# A nanobody against a FadR family regulator, edit by edit

The starting design is a nanobody (VHH) set against a mostly helical face of its target, a FadR family transcriptional regulator from Actinomycetes. Everything said here about binding, structures and outcomes alike, comes from computational prediction rather than measurement.

Target sequence: MSALPKYRETQLKLRAYIAEHGLRAGDQLPPEAELAEVFGVGRLSLREAIKGLETVGVVRTRHGGGTYVEPFSFAPILENLPYAFQVEGRDLLNLLELRAALEEGLIARASEWIRRRDVEELRGIATAMGAEGCTPDEHAALDRRFHRRLYEPLDNPLVSQVIDLFWEMFNRLHRATVAQPSTPAELARMHLDIVDAVAAQSGEVEAMCRHFENIRTRL

Starting nanobody: QVQLQESGGGLVQPGGSLRLSCAASGFTISDYSMHWVRQAPEKGLEWVSTILGYTGETYYKDSVKGRFTVSRDNAKNTLYLQMNSLKPEDAAQYYCATVAGQDVPFSYRGQGTQVTVSS

The predicted pose of the binder on its target:
């Protein structure tokens, strides 16, 4: 088994350094020269490692110098995903099933924390979908917002980011091959059924399962 | 009693601006999501914008994004729609609307105010 390329080995060392020193989002790394010495690598190799980690959002370099630890985000992945992801129909179904498992698993827990104010905002988003003339792109944006808003009471921003990630991947790929979309009113009703179940705190898992079953039958 | 009263419509030239108002009574506007919808001749109701009740987050139809701004004044219990760079296709009867409880979409709306765009 051959050794890792030097730049990848240096990336591993940098990640280990961040973890070992308890560095958090916003913390500044030591200067490149110091890190190169600590890791026993050339300055060019360290710079390549830092640039690679910046591309995936682990660190950021500010003009004027200094490298800082970034908070975790899927944003860099989302920006690059369309170029890296050439999806066959099977990948689309796999993505759908992963998203379905996540949301079907989360909805009961989210429902425990949802308040009347949350229900009313979810209803507002679902209602906007139902107007005649809502285009596929407008519906897609409202659908994305609905699923994000649904889980906001869990107070876990990574849940929202994961939902956005799967939603973006699915919609980019599905839009090119959509057979027949439902009418805006039908799509709004499917979302309002989830809202009604959450408001009643009864049947929310079943409503979410029906939501994804509807999507499956249109593929 | 829930009442919504739109005003501020009128005749404007293409590229002009209007500000619509929607005075609400019988409920607290910030407790509900509020919508602007419009109806042109021979068309159904078309969604224009939404402002969420508690967060105040806003959403717009793509054709008006960047030109229209929805806002509210909670102290006056009033919803606004600032319309800039108006186009002939924006001509319509404009309504503010809301949904309370499990009613059908846009079940509460006012009588509307007419926006006419002509040279």
């Amino acid at each position: 088994m051959s050794a890792l390329p030097k730049y990848r080995e240096t990336q591993l060392k940098l990640r280990a350094y961040i973890a070992e020193h308890g560095l958090r989002a916003g913390d500044q790394l030591p200067p490149e020269a110091e890190l190169a010495e600590v890791f026993g690598v050339g300055r060019l190799s360290l710079r390549e490692a830092i640039k690679g980690l910046e591309t995936v959002g682990v660190v950021r370099t500010r003009h004027g110098g200094g490298t800082y630890v970034e908070p975790f985000s899927f944003a860099p992945i989302l920006e690059n995903l369309p170029y890296a992801f050439q999806v066959e129909g099977r990948d689309l179904l796999n993505l759908l099933e992963l998203r379905a498992a996540l949301e079907e698993g989360l909805i009961a827990r989210a429902s425990e924390w949802i308040r009347r104010r949350d229900v009313e905002e979810l209803r507002g988003i679902a209602t906007a979908m139902g107007a005649e003339g809502c285009t596929p792109d407008e519906h897609a944006a409202l659908d994305r917002r609905f699923h994000r808003r649904l889980y906001e009471p869990l107070d876990n921003p990574l849940v929202s980011q994961v939902i956005d990630l799967f939603w973006e991947m699915f919609n980019r790929l599905h839009r090119a091959t959509v057979a027949q979309p439902s009418t805006p009113a039908e799509l709004a009703r499917m979302h309002l059924d989830i809202v009604d179940a959450v408001a009643a705190q009864s049947g929310e898992v079943e409503a979410m399962c029906r939501h994804f079953e509807n999507i499956r039958t249109r593929l | 009693q829930v009442q919504l009263q739109e005003s501020g419509g009128g005749l404007v030239q293409p590229g002009g601006s209007l500000r619509l108002s929607c005075a609400a009574s019988g409920f607290t506007i910030s407790d509900y999501s509020m919508h602007w919808v419009r109806q042109a001749p021979e068309k159904g109701l078309e969604w224009v914008s939404t402002i969420l009740g508690y967060t105040g987050e806003t959403y717009y139809k793509d054709s008006v994004k960047g030109r229209f701004t929805v806002s509210r004044d909670n102290a006056k219990n009033t919803l606004y729609l600032q319309m800039n760079s108006l186009k002939p296709e924006d001509a319509a009867q404009y309504y503010c609307a809301t949904v309370a409880g499990q009613d059908v979409p846009f079940s509460y709306r006012g009588q509307g105010t007419q926006v006419t765009v002509s040279s």

Numbering runs sequentially along each chain, not by an antibody scheme. The nanobody's CDR1 loop lies against target E120, G124 and T127. CDR2 covers target R117, E121 and I125 and reaches R145, while CDR3 meets target R123, T127 and D196. The framework contributes too: its W47 rests on target A128, A131 and L142, and its K61 forms a salt bridge with target E138.

Each step edits the running best, initially the starting design. Edits always refer to nanobody residues.

## Along the helix from target R117 to T127

Step 1 is Y54S in CDR2, where the tyrosine leans on target R117 and E121 and its backbone hydrogen-bonds to E121. The variant comes out far behind the running best in the prediction. No reliable binding arrangement emerges, plausibly because serine cannot replace the broad surface a ring offers to long, charged side chains.

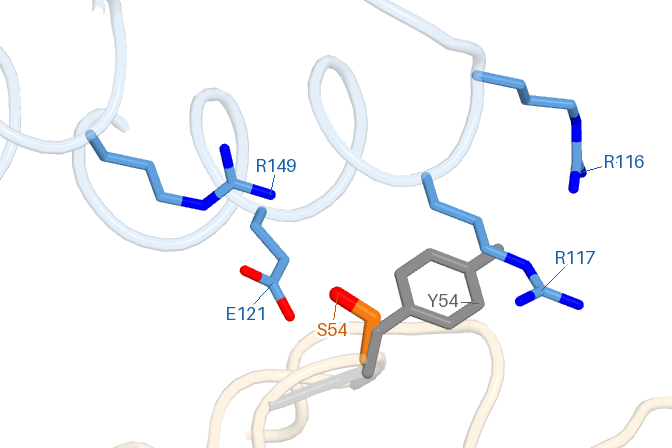
Y54S overlaid on the earlier pose, with the old side chain gray, the new one orange and target R116, R117, E121 and R149 blue. Here and below, any dashes link polar atoms that lie close in one sampled model; the text goes by what most predictions agree on, which may be fewer bonds.

Step 2 combines S33F in CDR1 with P105T in CDR3. S33 only grazes target E120, E121 and G124, while P105 rests on target T127. The predicted effect is strongly negative, and the nanobody's placement becomes uncertain. Phenylalanine may crowd the helix, or losing proline may loosen CDR3, but the two edits cannot be judged separately.

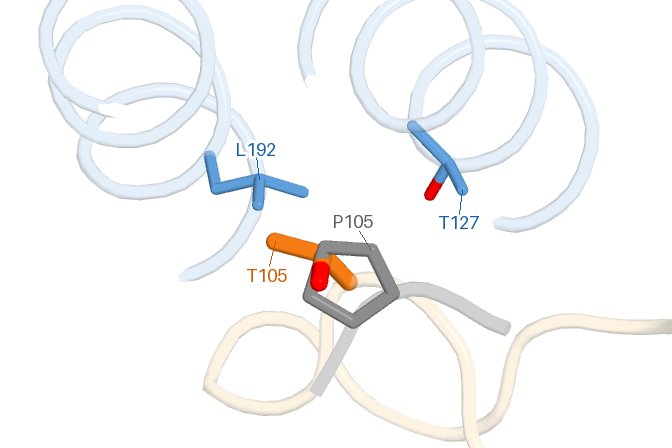
P105T overlaid on the earlier pose, near target T127 and L192.

Step 3, Y54D, again replaces the tyrosine lying against target R117 and E121. It is expected to hurt badly, and leaves no trustworthy pose. Aspartate might repel target E121, but neutral serine also fares poorly, so loss of the ring is the simpler shared explanation.

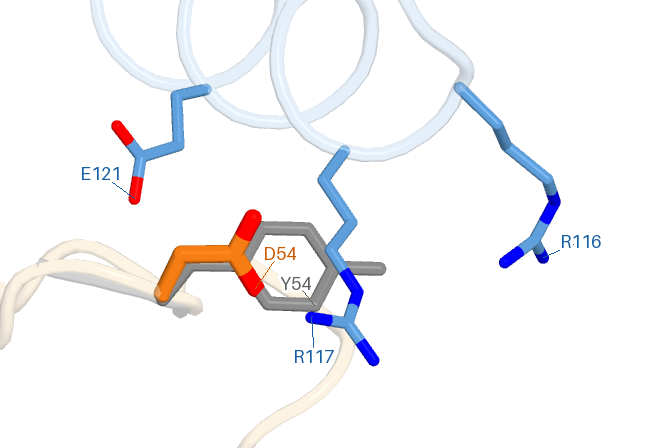
Y54D placed on the earlier pose, beside target R116, R117 and E121.

## CDR3 near target R123, T127 and D196

Step 4 makes Q102S, shortening a glutamine that touches target D196. The variant comes out about level in the prediction and is not kept. Serine just brushes target R123, and nanobody P105 loses its contact with target T127, suggesting that neither lost contact matters much.

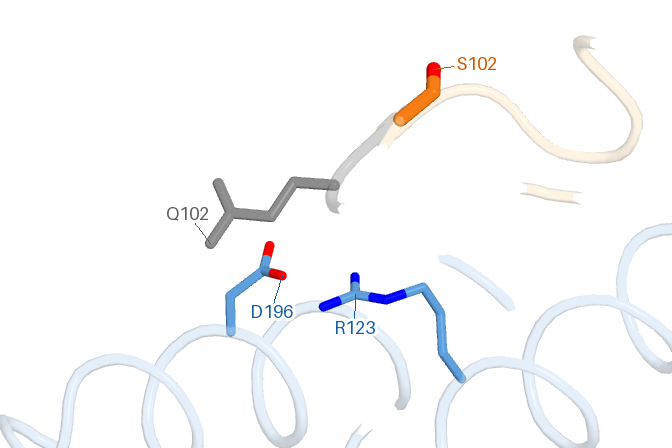
Q102S with target R123 and D196.

Step 5, Q102D, puts an acid in place of that glutamine beside target D196. The predicted effect is again negligible, so Q102 stays. Aspartate finds no lasting contact, and nanobody P105 again leaves target T127. This position seems able to sit clear of the target at little cost.

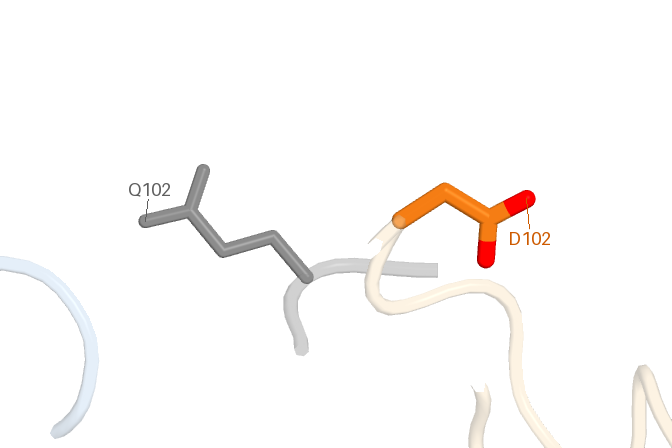
Q102D with the earlier nanobody overlaid on the new pose and no target residue near enough to draw.

In step 6, V99N replaces a valine nestled against target R123 and T127. The edit is expected to help, and the variant becomes the running best. Asparagine keeps those contacts and adds a hydrogen bond to target T127. The likely advantage is that a similarly sized side chain now offers the threonine a polar partner.

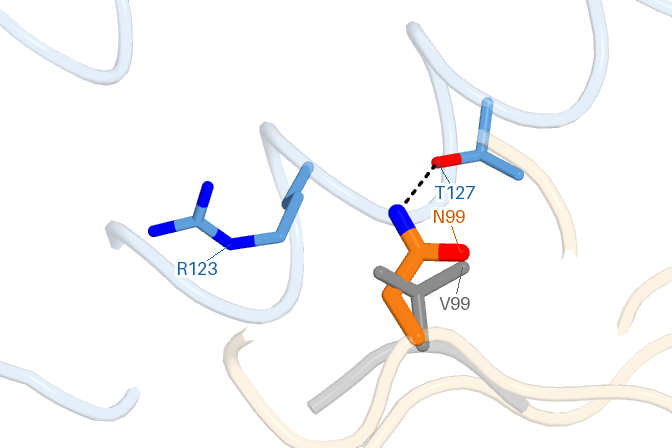
V99N with target R123 and T127.

## CDR1 and CDR2, from target E120 to R145

Step 7 introduces D31H in CDR1, where the aspartate has only a glancing contact with target E120. In the prediction, the variant falls far behind the running best, with no dependable pose. Removing an acid near another acid might look harmless, and the contacts do not explain this result.

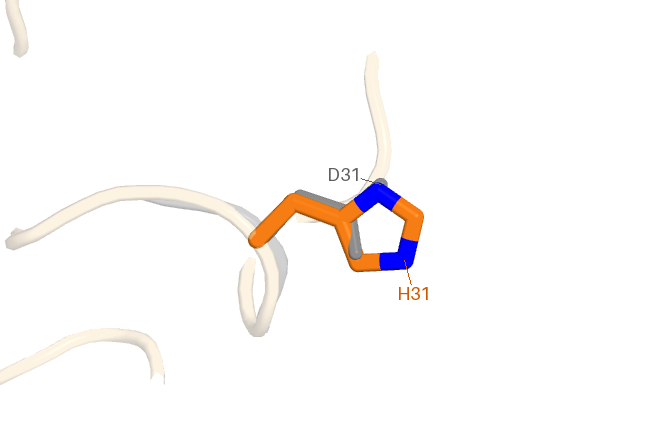
D31H overlaid on the earlier pose, with no target residue close enough to show.

Step 8 is L52Y, at a CDR2 leucine that fits against target E121 and I125. The predicted effect is large and negative. The nanobody cannot be placed with confidence, perhaps because the longer, rigid tyrosine does not fit where leucine meets the helix.

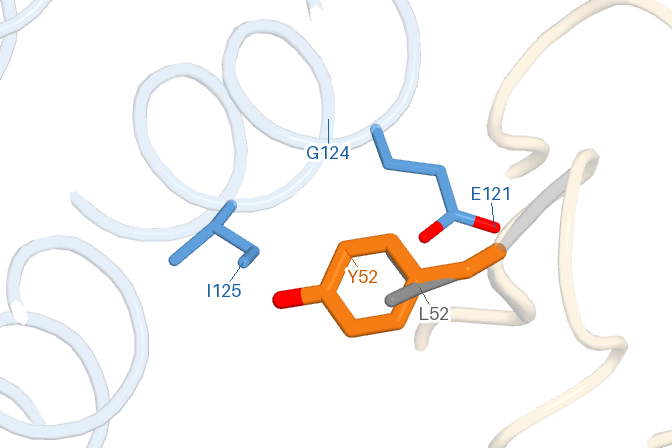
L52Y set on the earlier pose, with target E121, G124 and I125.

Step 9, E57Q, changes the CDR2 glutamate that forms a salt bridge with target R145. This is expected to hurt greatly, and no convincing complex results. Glutamine has nearly the same shape but no charge, which points to the charge pairing as the important feature.

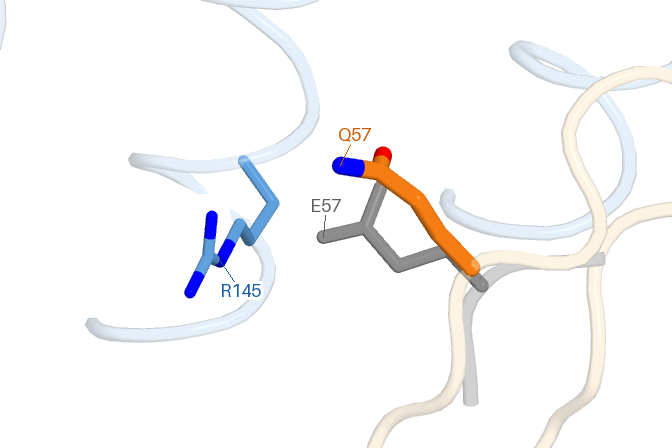
E57Q with target R145.

Step 10 makes Y59H nearby, where the tyrosine of the running best lies against target R145. The variant comes out ahead in the prediction, so H59 is carried forward with N99. Histidine touches target L142 as well as R145. Nanobody W47 also regains contact with target L142, while N99 gives up target R123. The smaller ring may let this patch settle more closely.

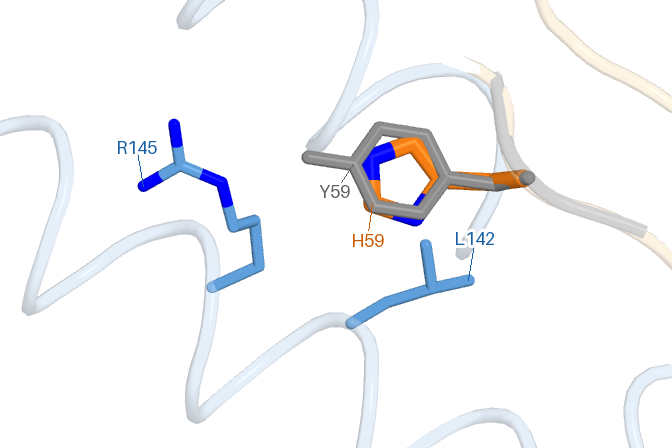
Y59H with target L142 and R145.

Step 11 tries Y54N, with the tyrosine now resting on target R117. The predicted effect is sharply negative, and the binding geometry is unresolved. Serine, aspartate and asparagine all fare alike here, suggesting that small polar groups cannot stand in for the ring, whether charged or not.

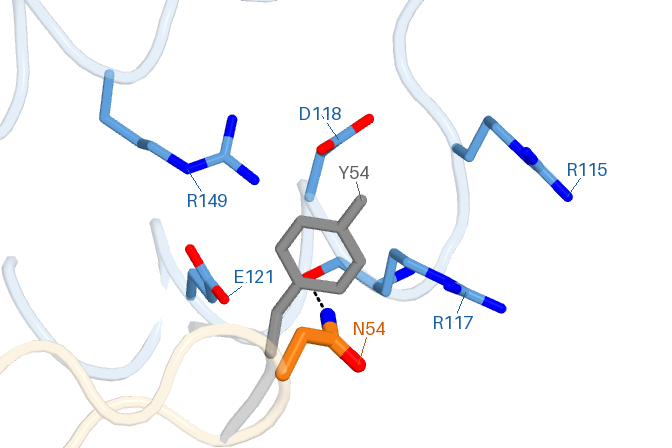
Y54N with target R115, R117, D118, E121 and R149.

## Around target E121, T127 and D196

Step 12 pairs T55S in CDR2 with D103N in CDR3. T55 touches target E121 and hydrogen-bonds to it through side chain and backbone, while D103 sits near the like-charged target D196. Together the edits are expected to help, and both enter the running best.

S55 keeps the hydrogen bonds but loses the packing. N103 hydrogen-bonds to target R123 and D196 and lies against target L192 and D196. Trading charge repulsion for hydrogen bonds is a plausible reason, though neither edit is tested alone.

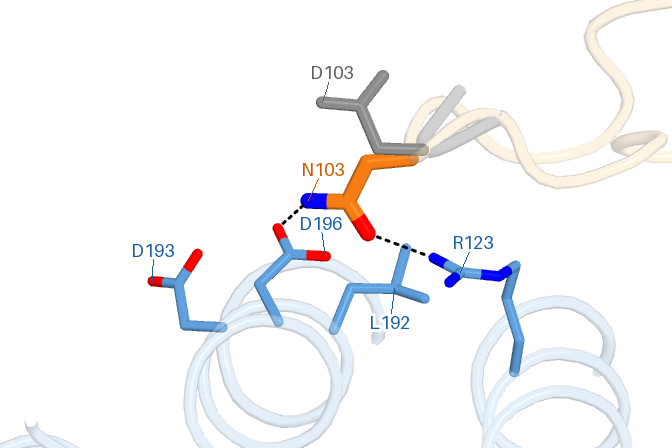
D103N with target R123, L192, D193 and D196.

Step 13, P105M, replaces the CDR3 proline that now contacts target L192. The prediction is essentially unchanged, and proline stays. Methionine reaches target T127 and G130 instead, while nanobody N103 stops packing against target D196. The gains and losses may simply cancel.

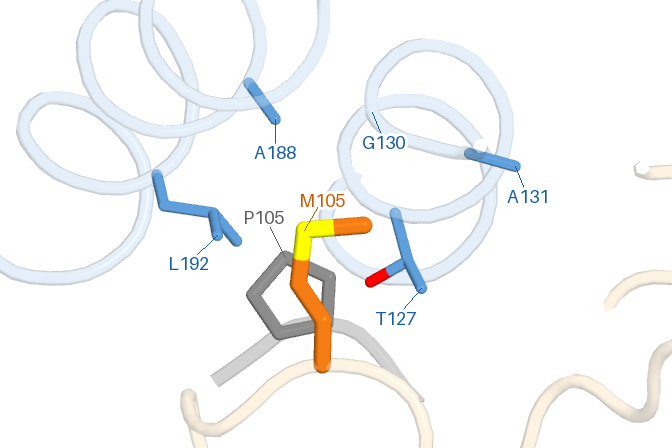
P105M with target T127, G130, A131, A188 and L192.

Step 14 is H35F in CDR1, whose histidine covers target G124 and T127. It is expected neither to help nor to hurt appreciably, and is not adopted. Phenylalanine keeps those contacts and extends to target A128. Either ring seems to suit this patch of small residues.

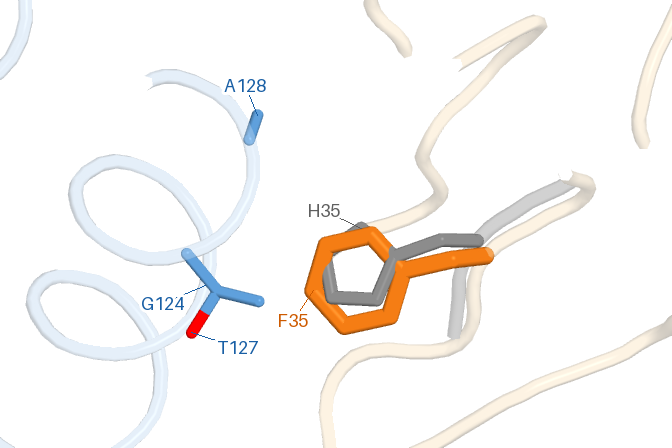
H35F with target G124, T127 and A128.

In step 15, F106T removes a CDR3 ring lying on target T127 and A131. The variant comes out roughly even in the prediction, leaving the running best in place. Threonine makes no persistent contact, and nanobody N99 and N103 lose packing against target T127 and D196, respectively.

Meanwhile, nanobody H59 picks up target L142 again, and a backbone hydrogen bond with target E132 passes from framework L45 to W47. A small shift of the nanobody may compensate for the missing ring.

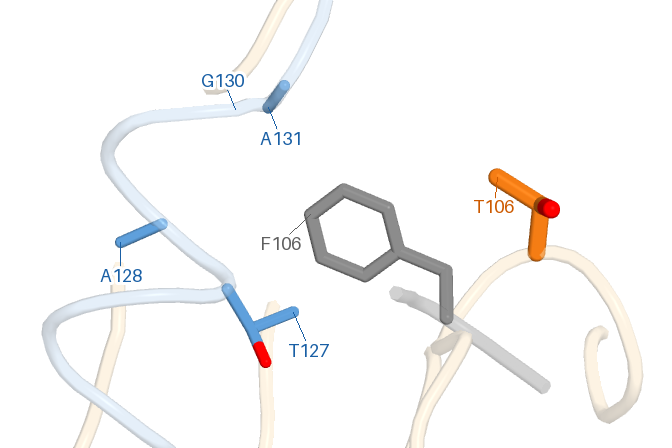
F106T with target T127, A128, G130 and A131.

Step 16, N103K, changes the asparagine that hydrogen-bonds to target R123 and D196 and touches L192. The predicted effect is about neutral, so N103 remains. Lysine contacts target D196 without those hydrogen bonds, and nanobody N99 loses packing against target T127. Avoiding a negative charge at position 103 may therefore matter more than making particular bonds.

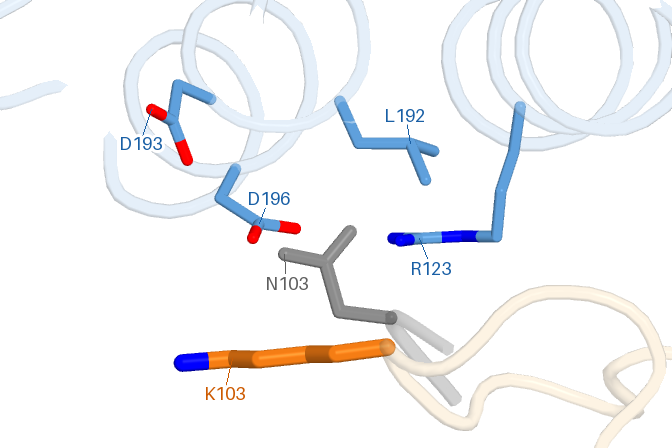
N103K with target R123, L192, D193 and D196.

## CDR1 and CDR2 beside target E120 and E121

Step 17 combines Y32F in CDR1 with G53D in CDR2. Y32 hydrogen-bonds to target R116 and leans on E120, while G53 scarcely meets target E121. The pair comes out far behind in the prediction.

F32 keeps target E120 but loses the hydrogen bond. D53 touches target E120 and bonds to the backbone of E121, bringing its charge close to that glutamate. Nanobody Y54 shifts from target E120 to E121 and gains hydrogen bonds to R117 and E121, while L52 loses target G124 and N103 loses packing against target D196. Repulsion, the missing hydroxyl or the loss of glycine's flexibility could each be responsible.

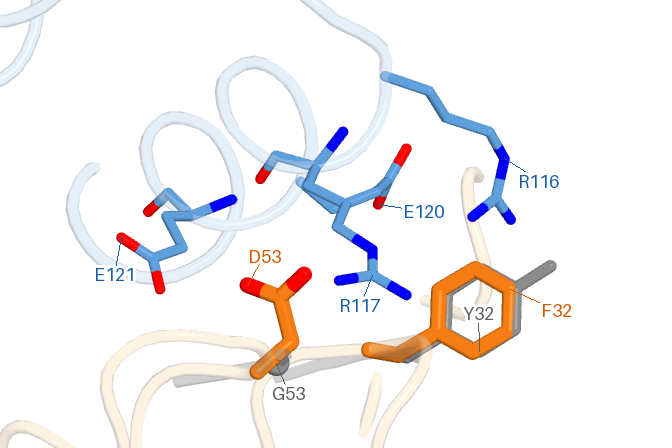
G53D and Y32F with target R116, R117, E120 and E121.

Step 18 applies L52Y to the present running best, in which the leucine contacts target E121, G124 and I125. The edit is expected to hurt severely, again without a credible pose. Seeing this in two backgrounds supports the inference that tyrosine is too bulky here.

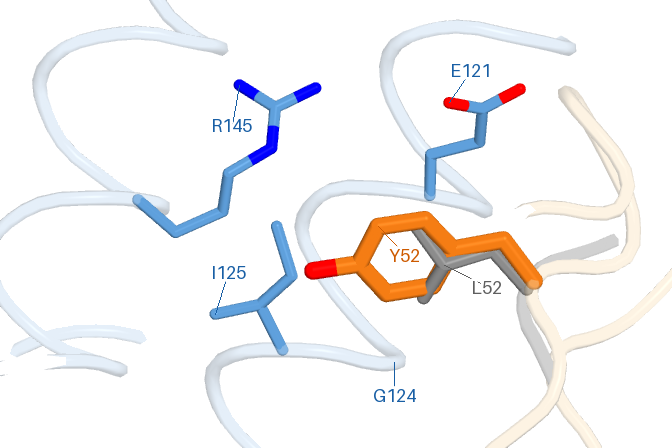
L52Y overlaid on the earlier pose, with target E121, G124, I125 and R145.

## The interface as a whole

The best design overall is the one from step 12, carrying T55S, Y59H, V99N and D103N. It comes out far ahead of the starting design in the prediction, and its interface is modelled with confidence.

Final nanobody: QVQLQESGGGLVQPGGSLRLSCAASGFTISDYSMHWVRQAPEKGLEWVSTILGYSGETHYKDSVKGRFTVSRDNAKNTLYLQMNSLKPEDAAQYYCATNAGQNVPFSYRGQGTQVTVSS

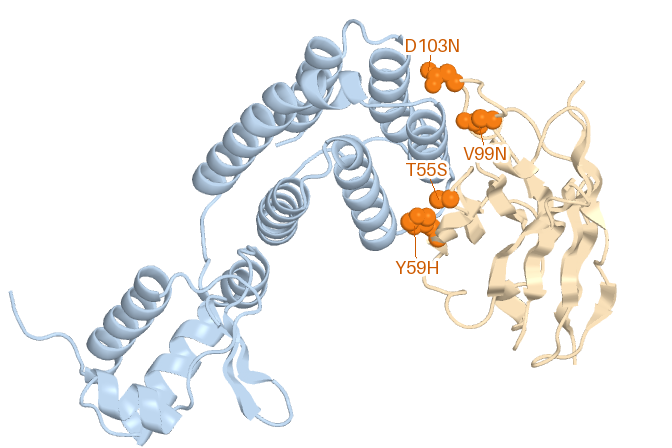
The final complex, with the target pale blue, the nanobody pale orange and side chains that differ from the start shown as orange spheres.

Against this target, the predictions favor a closely fitted CDR2: leucine at 52 against target E121, G124 and I125, tyrosine at 54 along target R117, and an acid at 57 paired with target R145. They prefer histidine to tyrosine at 59, and in CDR3 a compact hydrogen-bonding asparagine at 99 facing target T127. Serine at 55 and asparagine at 103 are favored as a pair, with lysine about as good at 103. Framework W47 and K61 remain in contact with the target, though no edit tests them.

Nanobody positions 35, 102, 105 and 106 tolerate the substitutions tried, with no clear predicted gain. The predictions argue against small polar residues at 54, tyrosine at 52, a neutral amide at 57 and histidine at 31. They also disfavor the combinations S33F with P105T and Y32F with G53D, which suggests caution about adding bulk or negative charge beside target E120 and E121.